Q: The target is a heavy-metal-associated domain-containing protein from Leptothrix ochracea, or one domain of it: MTALIELTLPDMNCGHCVATITRVLTEQDPEARIEPDLTTKRVRFTTQLNEASLRSLLDDEGFTPA

The starting design is an 84-residue minibinder: SKVSERKLAGLVRNFIAGIMENNIDVGDKKEEYIEMLRASMERNGVSPEDVKEEFKRVAKEDPEAKKAALIAIELAEAYMARQQ

A model of the two together, with the target as the first chain:
């Protein structure tokens, strides 16, 4: 059950941050797609994780969503 | 616990990486970066004391990040001084 989830990640401020987010998500969902925008800090996630699980995953890595 | 330690380490590394990638000069940008640090700490639920100690660990253990970590320590200290 793949869904599109859009979140704002204020702590995503560089390419290293994008790489970390990508790695932790694909470890949980290898088919996830991530469309980051470093200017707006918005990210479009296409993933089988539900929003609560995605938020928890990001929160654990220091990327608490707005 | 380990979850709290991971979040603290993540926040600290994210903030330092941003300083490194954006070539932040503390000068005219100091207030902006102090506010960014404040908001990040509030959002992530971590204390300034713990964050400062983690910046110090990075400065000691990672030569590539050391300059940015030292800038981050200065910002954290400035924030803490204002909370008196």
């Amino acid at each position: 059950m793949t869904a599109l989830i859009e979140l704002t990640l204020p702590d995503m401020n560089c390419g290293h941050c994008v790489a970390t987010i990508t790695r932790v998500l694909t470890e949980q969902d290898p088919e996830a797609r991530i469309e980051p925008d470093l200017t707006t800090k918005r990210v479009r996630f296409t993933t089988q994780l539900n929003e609560a699980s995605l938020r928890s995953l990001l929160d654990d890595e220091g990327f608490t969503p707005a | 616990s380990k979850v709290s330690e991971r979040k603290l380490a993540g926040l600290v590394r994210n903030f330092i990486a941003g300083i490194m990638e954006n070539n932040i000069d503390v000068g005219d940008k100091k207030e902006e970066y102090i506010e960014m640090l404040r908001a990040s700490m509030e959002r992530n639920g971590v204390s300034p004391e713990d964050v400062k100690e983690e910046f110090k660990r990075v400065a000691k253990e990672d030569p590539e990040a050391k300059k940015a970590a030292l800038i981050a320590i200065e910002l954290a200290e400035a924030y803490m001084a204002r909370q008196q």

How does it sit?

A: The structures and effects on binding here are all computed, so they are informed guesses rather than measurements. On binder helix 1, Arg6 and Lys7 pair with the target's Glu61 and Asp59, while Asn14, Ala17 and Glu21 meet its stretch from Asn13 to Cys17. On binder helix 2, Ser40, Arg43 and Asn44 gather around the target's Asp11.

Q: Binder Asn14 touches the target's Asn13, Cys17 and Phe63, and Arg43 its Pro10, Asp11 and Thr64. If built, would N14E+R43I beat the starting design?

A: It would probably fall short, and it has no reliable placement. Adding an acid while removing a salt bridge may suit this acidic surface poorly.

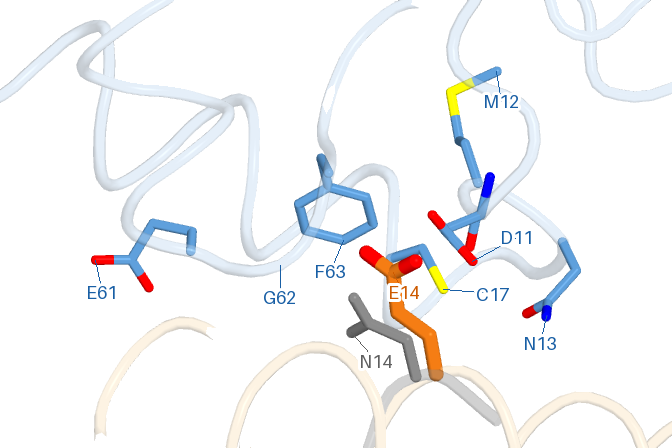
N14E overlaid on the earlier pose near target Asn13, Cys17 and Phe63, with the old side chain gray, the new one orange and target residues blue. Dashes in these pictures mark polar contacts in a single prediction; the text follows the consensus of the predictions, so the two can differ.

Q: L11A+R43F changes that arginine and binder Leu11, which grazes target Glu61 and Gly62 from helix 1. Is it deleterious?

A: It is predicted to be, and no clear binding mode emerges. Phenylalanine cannot pair with target Asp11, though either mutation could be responsible.

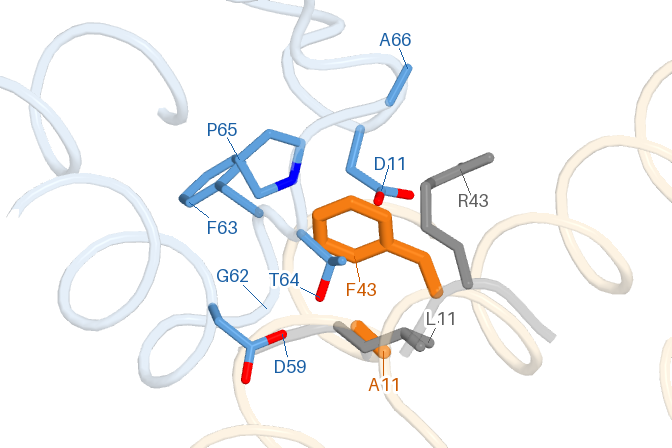
L11A+R43F overlaid on the earlier pose near target Asp11, Gly62 and Thr64.

Q: Binder Ser40 and Asn44 both hydrogen-bond to target Asp11. Does S40K+N44D make the binder less effective?

A: Probably so, and its position becomes uncertain. Lysine may be too long here, and the new aspartate may repel Asp11.

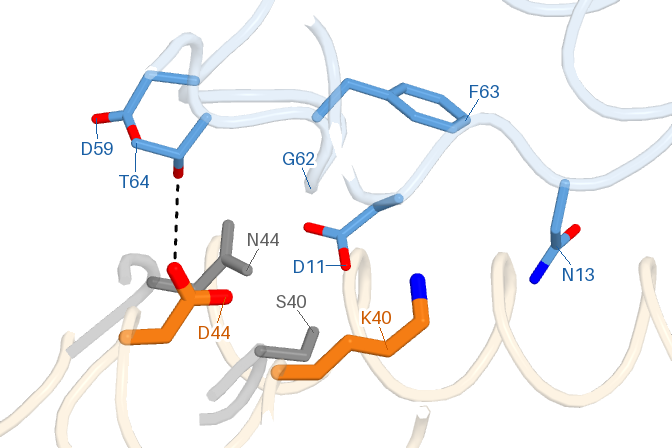
S40K+N44D near target Asp11, Gly62 and Thr64.

Q: Binder Glu21 rests against target Cys14 and bonds to the backbone of target Gly15. Which binds more strongly, E21Y or the starting design?

A: They look equivalent in the prediction, so Glu21 stays. The tyrosine lies against the target's Cys14 and His16, and binder Asn22 gains a bond to the target's Asn13 backbone, perhaps offsetting the lost hydrogen bond.

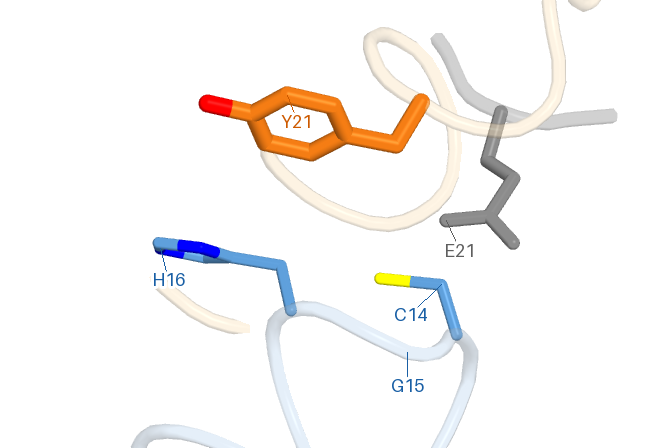
E21Y beside target Cys14, Gly15 and His16.

Q: On binder helix 2, Met41 has no lasting target contact, while Asn44 bonds to the target's Asp11 and Thr64 and touches its Gly62. Would M41L+N44Q be a step backward?

A: No, it is a predicted step forward and becomes the current lead. Gln44 keeps the Asp11 bond, rests against Gly62 and Thr64, and bonds to Gly62's backbone. Binder Lys7 gains a bond to target Thr64 but loses packing against target Asp59, and binder Arg13 and Asn14 engage target Glu61. Glutamine's extra reach may help, although Leu41, still without steady contact, could contribute.

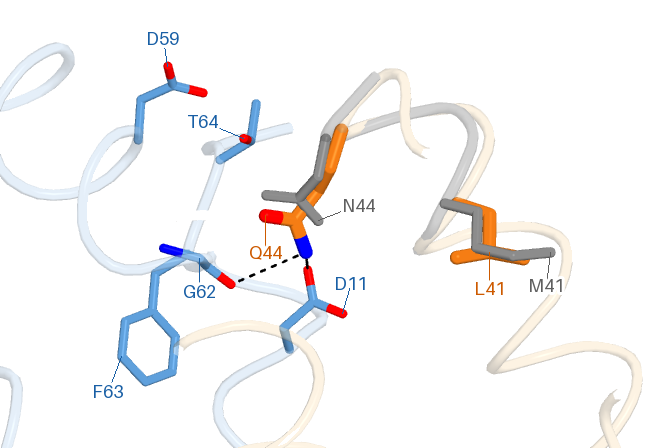
M41L+N44Q near target Asp11, Gly62 and Thor64.

Q: Lys52, on binder helix 3, makes no consistent target contact. Would K52Y compromise the hold?

A: Unlikely; the hold is expected to tighten, so K52Y joins the current lead. The tyrosine makes no consistent contact either, leaving the gain unexplained.

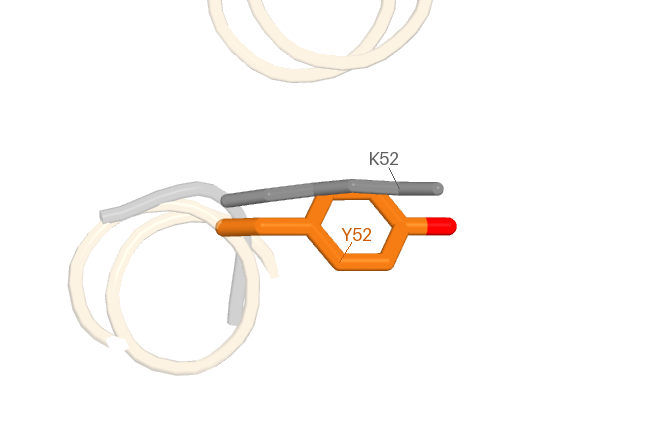
K52Y, with no target residue close enough to draw.

Q: Would S40K alone, replacing the serine bonded to target Asp11, beat the current lead?

A: It would probably fall far short. The candidate has no dependable placement, suggesting that a small hydrogen-bonding group fits here better than a long positive one, even beside an acid.

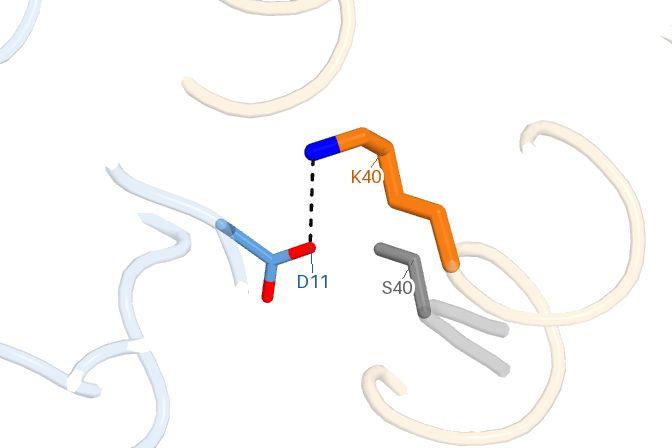
S40K beside target Asp11.

Q: Binder Arg6 forms a salt bridge with target Glu61, and binder Glu21 meets target Cys14 and Gly15. Is R6Y+E21F deleterious?

A: Yes, severely, by prediction. Tyr6 only brushes target Asp60, Phe21 lies against target Cys14 and His16, and binder Asn14 and Gln44 lose target Cys17 and Thr64, respectively. Since a ring at 21 is tolerated in E21Y, the missing salt bridge is the likelier cause.

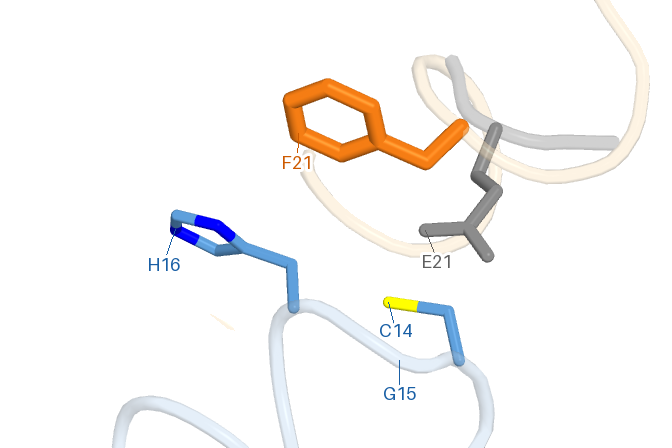
E21F beside target Cys14, Gly15 and His16.

Q: R6I+G10Y replaces the same arginine and helix 1's Gly10, which skims target Glu61 and Gly62. Is the binder less effective?

A: Far less in the prediction, with no settled position. Isoleucine cannot form the salt bridge, and tyrosine may crowd a spot where glycine allows close approach.

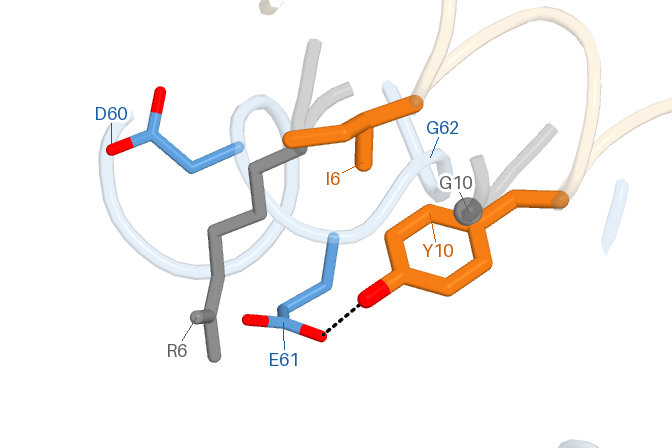
R6I+G10Y near target Asp60, Glu61 and Gly62.

Q: Binder Lys7 holds target Asp59 and Thr64. Binder Asn14 touches the target's Cys17 and Phe63 and bonds to its backbone at Glu61 and Gly62. How does K7H+N14L rank?

A: The current lead is predicted to bind far more strongly. The candidate cannot be placed reliably, plausibly because histidine is mostly uncharged and leucine's side chain cannot hydrogen-bond.

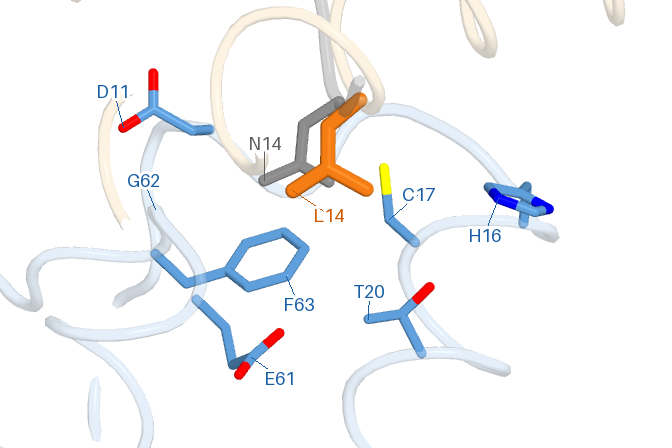
N14L near target Cys17, Glu61, Gly62 and Phe63.

Q: Would K7H alone, changing the lysine paired with target Asp59, be a step backward?

A: Yes, modelled binding worsens greatly. His7 still touches Asp59 and bonds to its backbone, but the salt bridge and the bond to target Thr64 disappear. Binder Arg13 and Arg43 also lose contacts. Lysine's charge and reach both seem to matter.

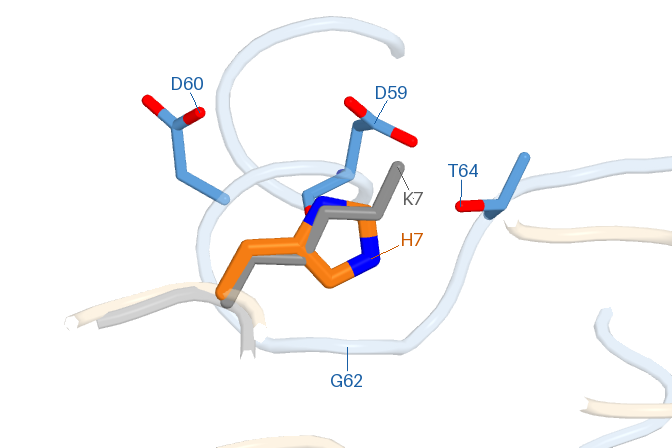
K7H near target Asp59 and Thr64.

Q: Binder Leu11 only grazes target Glu61 and Gly62. Would L11Y compromise the hold?

A: It probably stays the same, so Leu11 remains. The tyrosine brushes those residues and target Asp11. Binder Lys7 and Gln44 gain contacts while Arg13 and Asn14 lose some, which may even out.

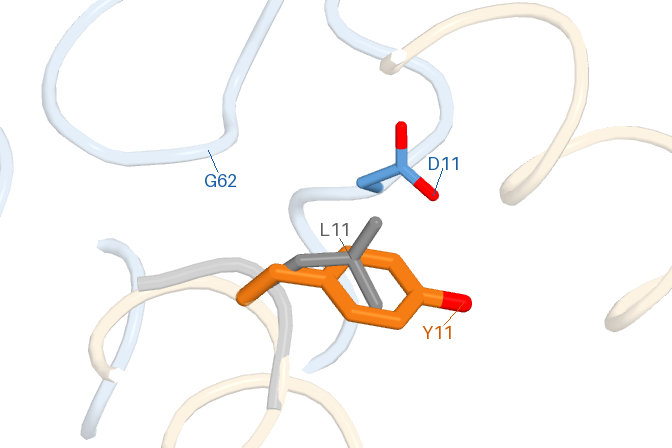
L11Y near target Asp11 and Gly62.

Q: Neither Val12 on binder helix 1 nor Tyr33 on helix 2 steadily touches the target. Would V12A+Y33Q beat the current lead?

A: Most likely, yes, and both mutations carry forward. Neither new residue makes steady contact, and binder Arg13 loses its links to target Glu61, so the interface does not explain the predicted gain.

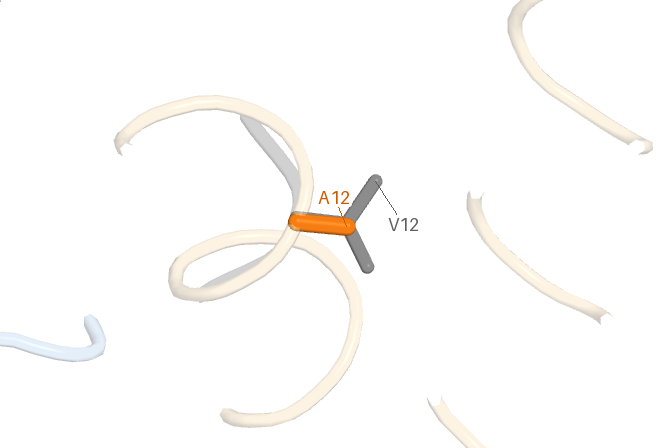
V12A, with no target residue near enough to show.

Q: Binder Glu21 now touches the target's Cys14 and His16 and bonds to its backbone at Gly15 and His16. Is E21I deleterious?

A: Yes, the computed loss is large. Ile21 keeps only Cys14, and binder Asn14, Ala17 and Asn22 lose contacts too. A short, branched side chain seems to offer neither glutamate's hydrogen bonds nor tyrosine's reach to His16.

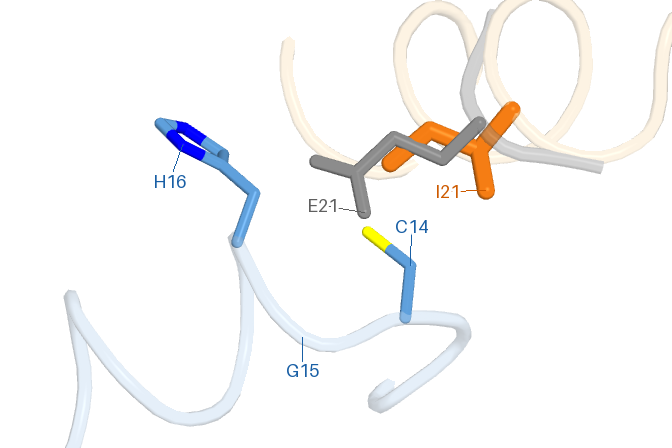
E21I beside target Cys14, Gly15 and His16.

Q: N14D+E21D changes that glutamate and binder Asn14, which still meets target Glu61, Gly62 and Phe63. Does it make the binder less effective?

A: Much less, according to the prediction, which finds no convincing arrangement. Asp14 cannot donate side-chain hydrogen bonds to backbone carbonyls, and Asp21 may be too short to reach its partners.

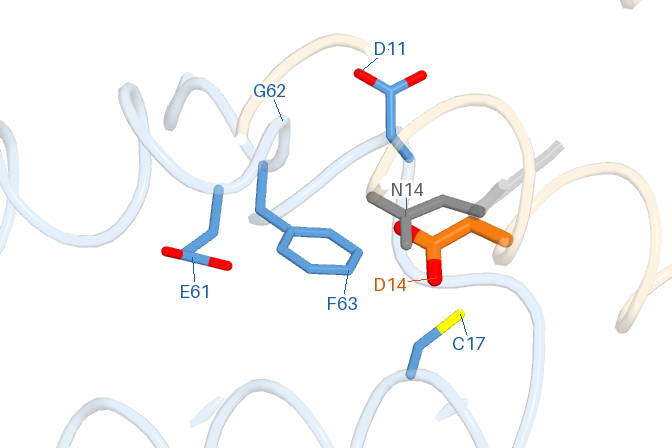
N14D near target Glu61, Gly62 and Phe63.

Q: Binder Arg43 pairs with the target's Asp11 and lies along its Pro10 and Thor64. Which is stronger, R43V or the current lead?

A: The current lead, by a wide predicted margin. The candidate's placement is uncertain, presumably because valine lacks both the charge and the length for those contacts.

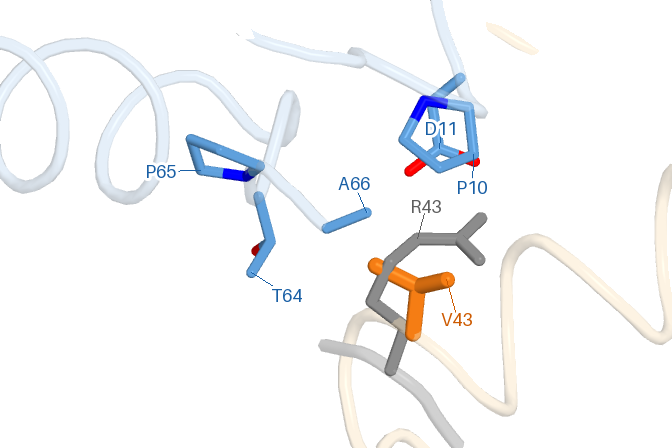
R43V near target Pro10, Asp11 and Thor64.

Q: On binder helix 1, Arg6 pairs with target Glu61, and Gly18 skims target Asn13 and Cys14. Would R6F+G18S be a step backward?

A: Yes, a large one is expected. Ser18 keeps those light contacts, but Phe6 merely grazes target Asp60, and binder Lys7 and Gln44 let go of target Thr64. The lost salt bridge is again a suspect, though Arg6 is never changed alone.

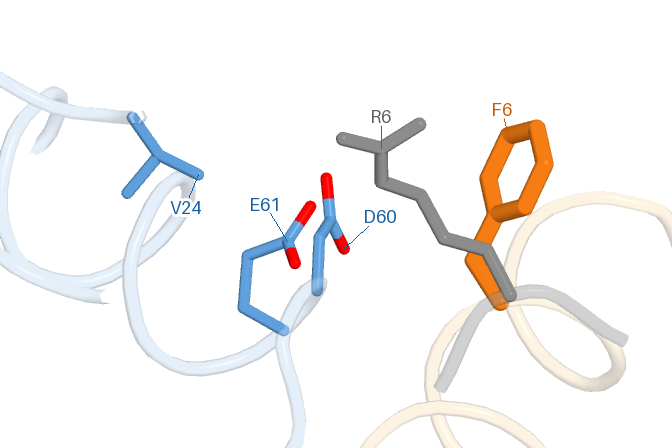
R6F near target Val24, Asp60 and Glu61.

Q: Binder Leu11 brushes target Glu61 and Gly62, and binder Asn14 bonds to their backbone. Would L11A+N14D compromise the hold?

A: Yes, probably severely, and no trustworthy binding mode appears. Aspartate may be unwelcome beside those carbonyls, though the smaller Ala11 could share the blame.

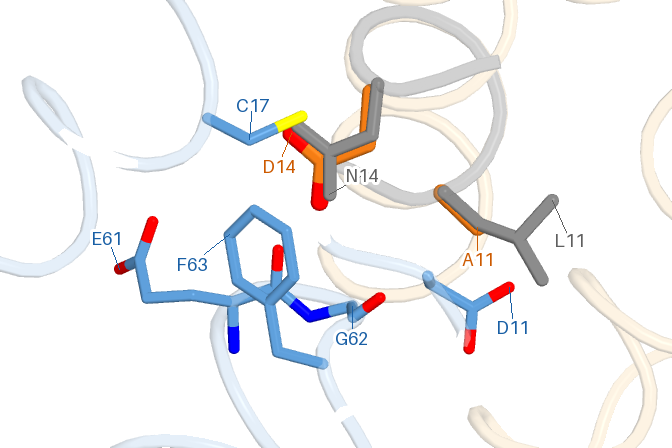
L11A+N14D overlaid on the earlier pose near target Glu61, Gly62 and Phe63.

Q: Which design comes out best?

A: The one carrying V12A+Y33Q+M41L+N44Q+K52Y, which has a confidently modelled interface and is predicted to bind far better than the start: SKVSERKLAGLARNFIAGIMENNIDVGDKKEEQIEMLRASLERQGVSPEDVYEEFKRVAKEDPEAKKAALIAIELAEAYMARQQ

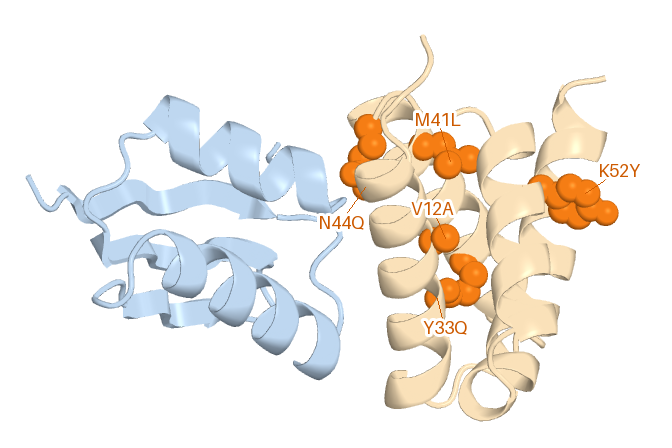
The final complex, with the target pale blue, the binder pale orange and side chains that differ from the start as orange spheres.

Q: What does this target want from a binder?

A: The predictions favor long, positive side chains facing its acids: binder Lys7 at target Asp59, Arg43 at target Asp11 and, less certainly, Arg6 at target Glu61. They also favor neutral hydrogen-bonding groups, with a small Ser40 at target Asp11, Gln44 reaching target Asp11, Gly62 and Thor64, and probably Asn14 against the target's Glu61 and Gly62 backbone. Binder position 21 suits glutamate, which bonds to the backbone of target Gly15 and His16, although tyrosine does as well in the starting design.

They disfavor removing those positive charges, placing lysine at 40 or isoleucine at 21 and, judging only from paired mutations, adding acids at 14 or 44 or bulk at 10. Positions without steady target contact also deserve attention, since K52Y and V12A+Y33Q both improve predicted binding.